Fitting a nanobody to subtilisin-chymotrypsin inhibitor-2A

A loop that mixes greasy side chains, charges and exposed backbone asks a binder to cover hydrophobic surface while leaving the polar groups satisfied. That was the problem on subtilisin-chymotrypsin inhibitor-2A from Triticinae, approached here with a nanobody. All structures and binding effects described here were predicted by computer, not measured in a laboratory.

Target sequence: MESGGATAGVGAEKNSWPEVVGLSSEEAKKKIIEHKPDASVHVVPADSFVTMDYNTGRVRVFVDSNDKVTKAPRIG

Starting nanobody: EVQLVESGGGLVQPGGSLRLSCAASGSIDSIKQMAWYRQAPGKGRELVAGILSSGRTKYADSVKGRFTISRDNAKNTLYLQMNSLRPEDTAVYYCAFGLTSRVTGGLAYYWGQGTLVTVSS

Numbering runs sequentially along each chain, without an antibody scheme. At the start, the nanobody's CDR1 and CDR2 met the target loop around D47, S48 and F49, while CDR3 reached target M52, D53, R60 and F62. Each round mutated the incumbent, the best nanobody so far.

Round 1. Benchmarked against the starting design, A35->R/I51->F ranked far lower for predicted binding. A35 in CDR1 had only grazed target M52, and I51 in CDR2 had grazed target F49. The variant gave no reliable pose, so crowding by the larger side chains is only a guess, and neither can be blamed alone.

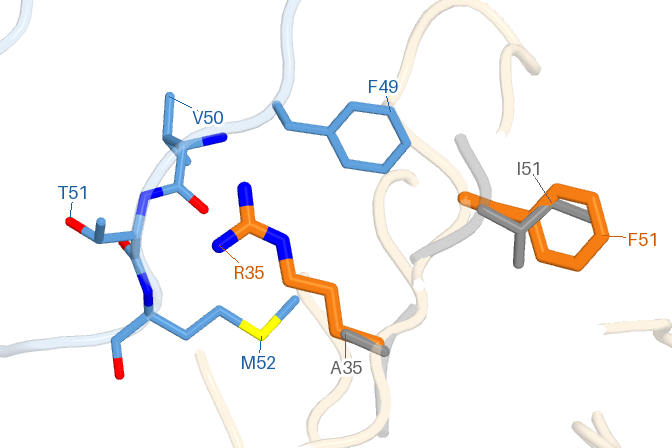
A35->R/I51->F laid onto the earlier pose near target F49, V50, T51 and M52, with old side chains gray, new ones orange and target residues blue. Dashes in these pictures mark polar contacts in a single prediction; the text goes by what most predictions agree on, which may be fewer bonds.

Round 2. G106->K weakened predicted binding. This CDR3 glycine had brushed target R74. Lysine could have restricted the loop or brought like charges together, but the model was too uncertain to show a cause.

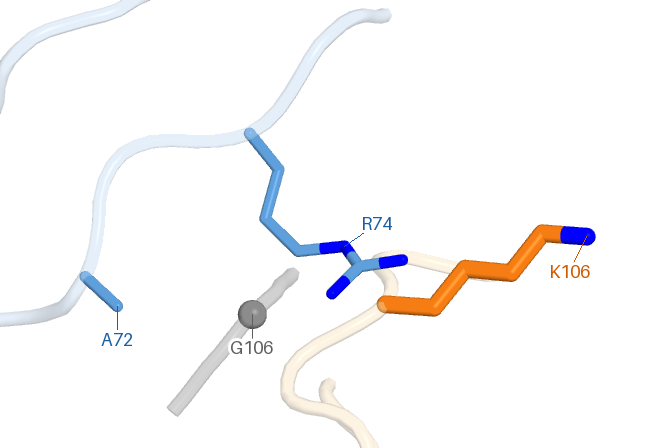
G106->K beside target A72 and R74.

Round 3. Modelled with the target, A35->M/L107->F seemed a weaker binder. A35 had lain at the edge of target M52, and L107 in CDR3 had rested against target F62. Both replacements were larger hydrophobic residues, but without a trustworthy pose their effects could not be traced.

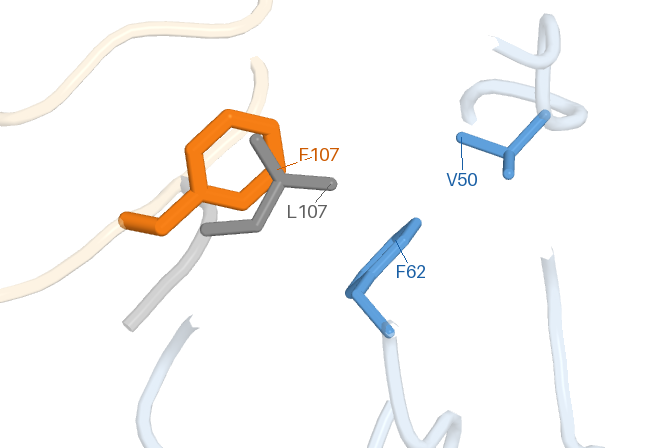
L107->F laid onto the earlier pose near target V50 and F62.

Round 4. With K32->Y/T100->E, predicted binding rose sharply, and the variant became the incumbent. In CDR1, tyrosine kept lysine's hydrogen bond to the target S48 backbone and its contact with F62, and added packing against V50. In CDR3, glutamate turned a faint contact with target K71 into a salt bridge. Binder R56 traded its salt bridge to target D47 for contact with F49. Both mutations looked chemically well matched, though this round could not divide the credit.

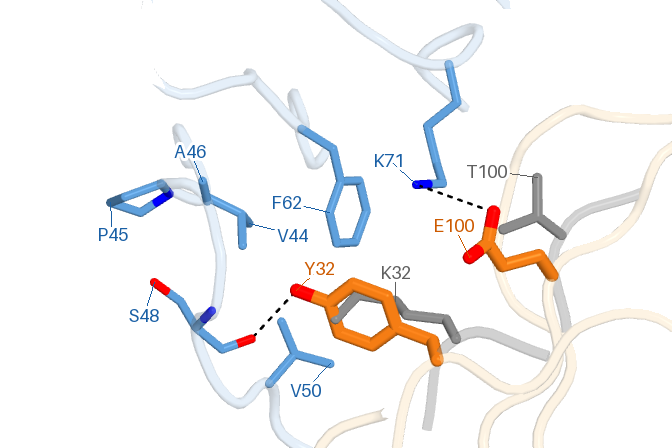
K32->Y/T100->E among target S48, V50, F62 and K71.

Round 5. Against the incumbent, G98->A ranked higher for predicted binding and was carried forward. Both residues barely reached target M52, so the contacts did not explain the gain. Alanine may have steadied CDR3 by limiting backbone freedom.

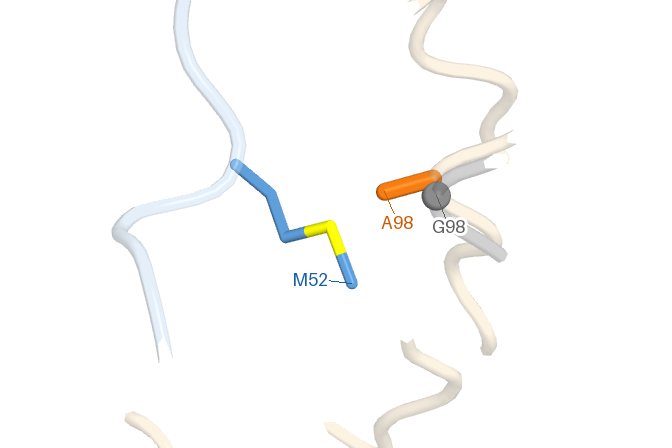
G98->A near target M52.

Round 6. The reversion E100->T weakened computed binding. The salt bridge to target K71 disappeared, as did packing of binder R56 against target D47 and binder T104 against target R74. Binder Y37 gained a hydrogen bond to the target M52 backbone, apparently too little to compensate. This single change supported a contribution from the glutamate itself.

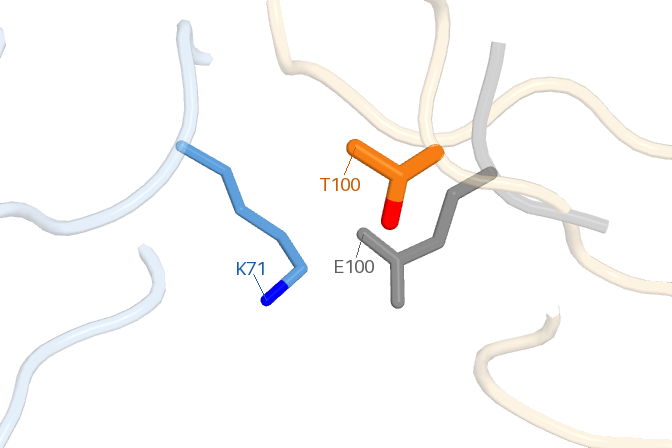
E100->T facing target K71.

Round 7. The modelled Y32->R/A96->S variant appeared to bind less well. Arginine hydrogen-bonded to the backbone of target A46 and S48 and still met F62, but lost tyrosine's packing against V50 and K71. In CDR3, polar serine barely reached target M52, where alanine had packed. Either loss of packing could have mattered.

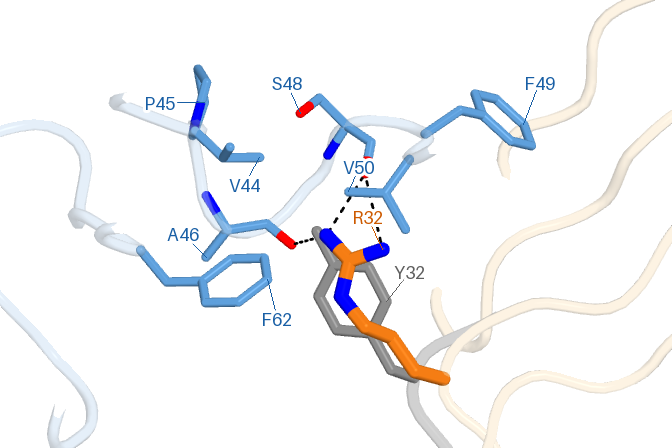
Y32->R near target A46, S48, V50 and F62.

Round 8. Predicted binding went down with V103->M/Y109->H. CDR3 position 103 had no lasting target contact either way. Histidine at 109 still lay against target M52 and D53, but exchanged tyrosine's hydrogen bond to R60 for one to the D53 backbone. Binder A96 also lost its packing against target M52. The shorter ring is a plausible cause, though it was not tested alone.

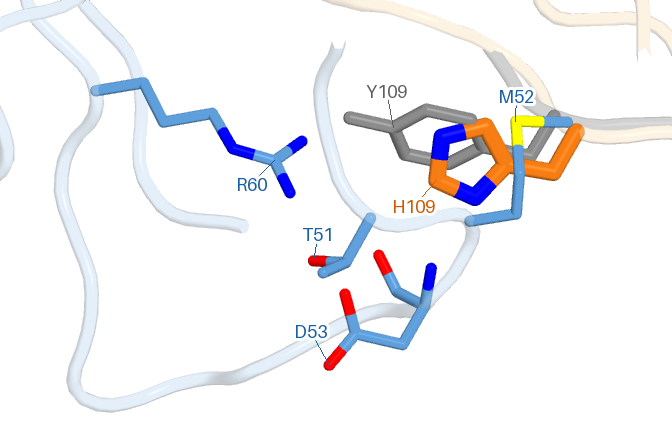
Y109->H beside target M52, D53 and R60.

Round 9. Compared with the incumbent, G50->F ranked lower for predicted binding. The new CDR2 ring packed against target F49, which glycine had hardly touched, and framework L47 joined it. However, binder L52, R56 and K58 all lost contact with F49, suggesting that the added bulk disrupted an existing fit.

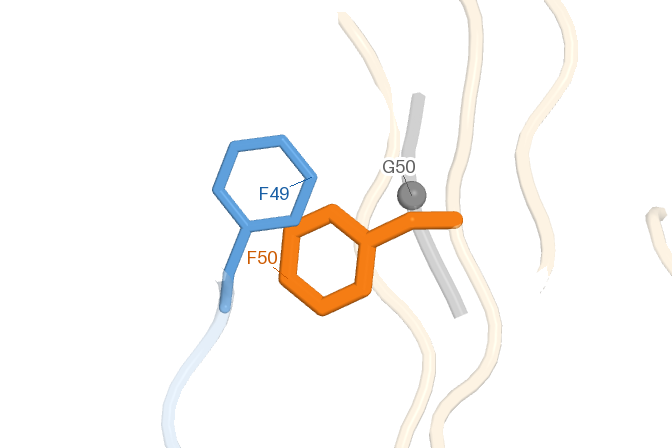
G50->F against target F49.

Round 10. M34->Q/V103->L left predicted binding about the same, and the incumbent stayed. CDR1 position 34 lost its slight contact with target M52, while 103 remained without a steady partner. Binder R56 regained its salt bridge to target D47, with no evident net benefit.

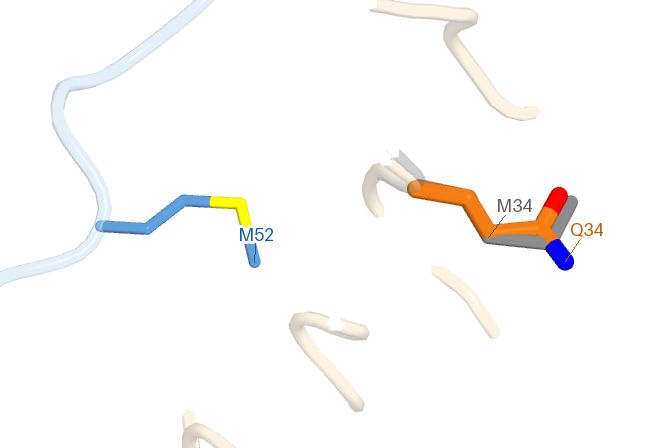
M34->Q near target M52.

Round 11. In the modelled complex, G50->L seemed a weaker binder. Leucine also reached target F49, but binder Q33 lost its packing there and binder A96 lost target M52. Aromatic and aliphatic bulk had now both cost neighboring contacts, suggesting that glycine left useful room.

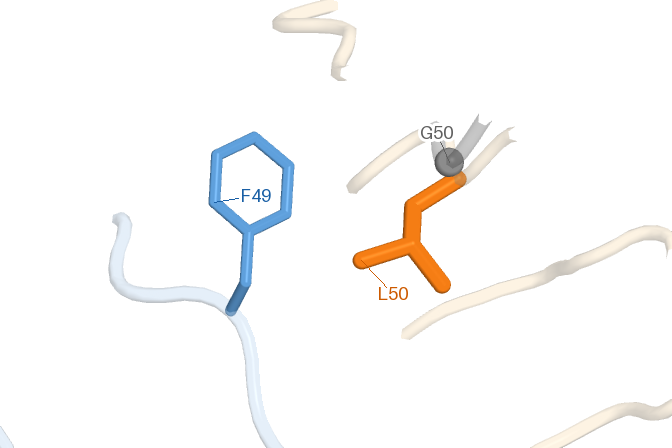
G50->L against target F49.

Round 12. With L52->F, computed binding fell steeply. The CDR2 ring touched target D47, S48 and F49, just as leucine had. Binder R56 lost contact with F49, while binder W111 gained a hydrogen bond to the target M52 backbone. These shifts hint at a poorer shape match but hardly explain so large a drop.

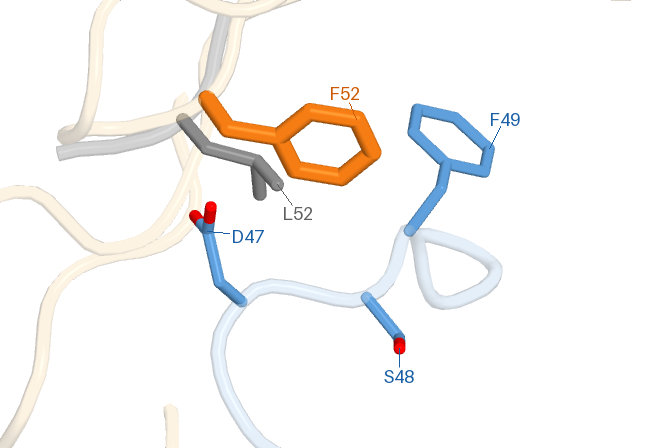
L52->F beside target D47, S48 and F49.

Round 13. Set against the incumbent, K58->F ranked lower for predicted binding. Both side chains packed against target F49 from CDR2, leaving no explanation in the contacts. Lysine's flexible chain may simply have suited that surface better than a rigid ring.

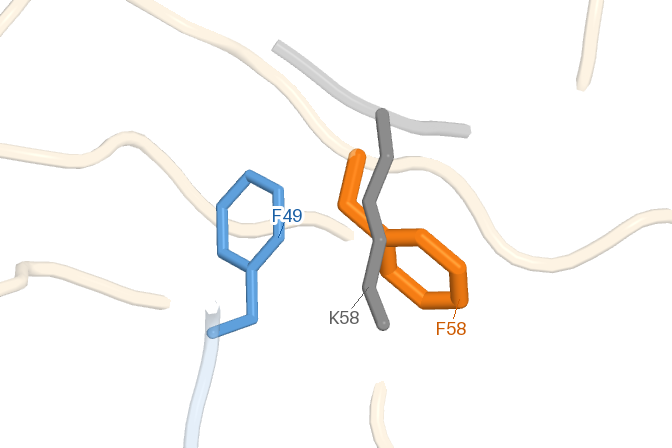
K58->F next to target F49.

Round 14. Y32->V greatly weakened predicted binding. Valine made no steady target contact, giving up the S48 backbone hydrogen bond and packing against V50, F62 and K71. Binder T104 and L107 also lost target R74 and F62, respectively, although the salt bridge from binder R56 to target D47 returned. Valine was probably too short for this patch, and its side chain could not hydrogen-bond.

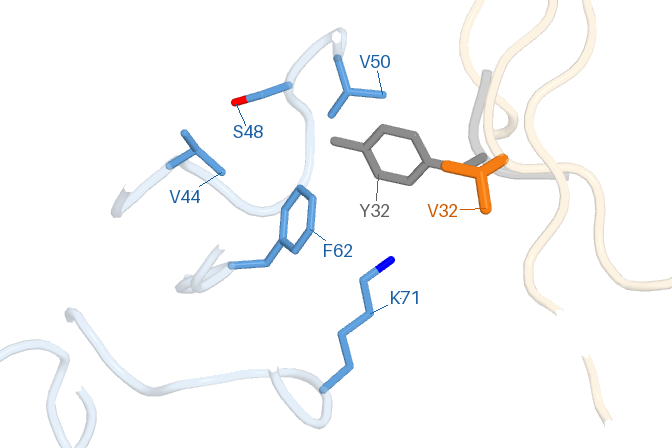
Y32->V near target S48, V50, F62 and K71.

Round 15. The G105->L variant, as modelled, seemed to bind more weakly. Glycine had skimmed target K71 and A72, whereas leucine packed against V21 and A72 and formed a backbone-to-backbone hydrogen bond with A72. Binder L107 gained target K71, but binder Y109 lost packing against target D53. The new contacts may have come at the cost of a less favorable CDR3 shape.

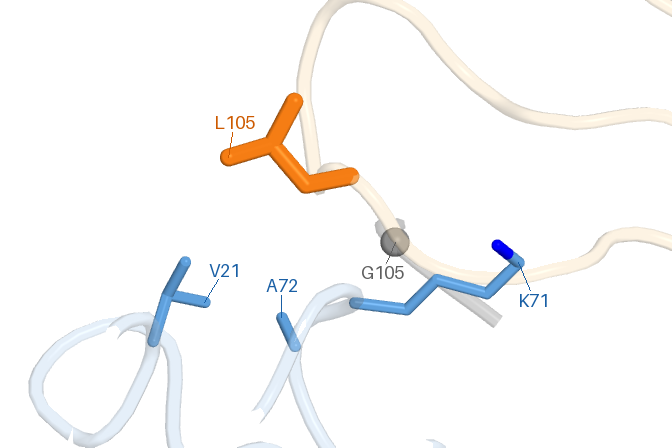
G105->L among target V21, K71 and A72.

Round 16. Predicted binding went up with V103->L/G106->K, making this the incumbent. L103 had no steady target contact, while K106 packed against target R74. Binder R56, T104 and L107 lost packing against target F49, R74 and F62, respectively. G106->K alone had scored worse on the starting design, and V103->L had been part of a neutral pair. The gain may therefore depend on their combination or on the mutations adopted earlier, and neither can take sole credit.

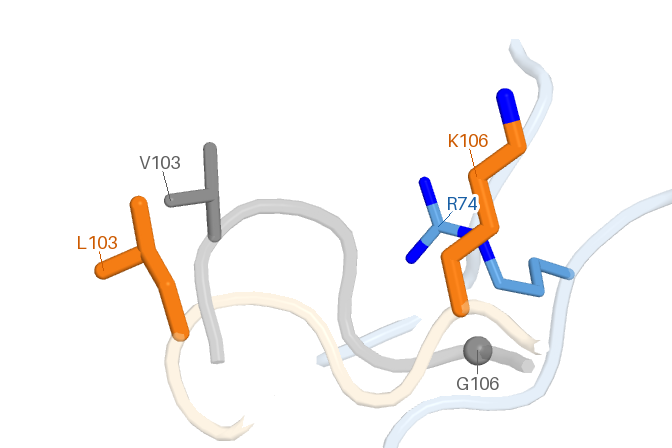
V103->L/G106->K near target R74.

The best design carried K32->Y/G98->A/T100->E/V103->L/G106->K. It ranked far above the start for predicted binding, with a confidently modelled interface.

Final nanobody: EVQLVESGGGLVQPGGSLRLSCAASGSIDSIYQMAWYRQAPGKGRELVAGILSSGRTKYADSVKGRFTISRDNAKNTLYLQMNSLRPEDTAVYYCAFALESRLTGKLAYYWGQGTLVTVSS

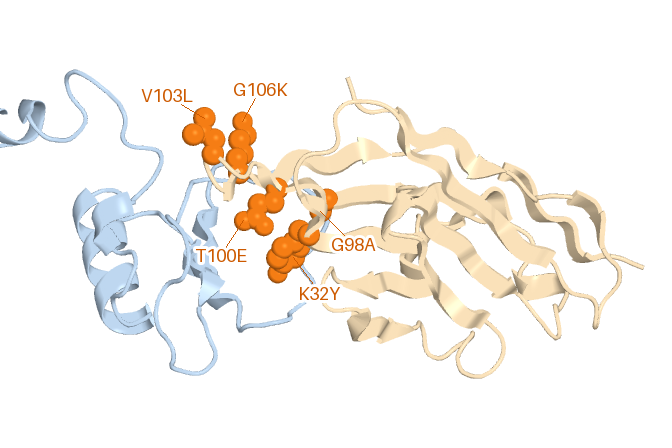
The final complex, with the target pale blue, the nanobody pale orange and side chains that differ from the start as orange spheres.

For this target, the predictions favor tyrosine at binder position 32, covering target V50 and F62 while hydrogen-bonding to the S48 backbone, and glutamate at 100, pairing with target K71. Around target F49 they favor keeping binder G50, L52 and K58. Binder Q33 adds a hydrogen bond to the target V50 backbone, and binder S54 and R56 hydrogen-bond to target D47. Target M52 is covered by binder Y37, A96 and Y109, the last also bonding to target R60. In CDR3, the predictions prefer alanine at 98 and glycine at 105, with L103 and K106 supported only as a pair in this background.

The modelled results argue against a short side chain at 32, losing the acid at 100, and adding bulk or aromatic rings around target F49, where new contacts tended to displace existing ones.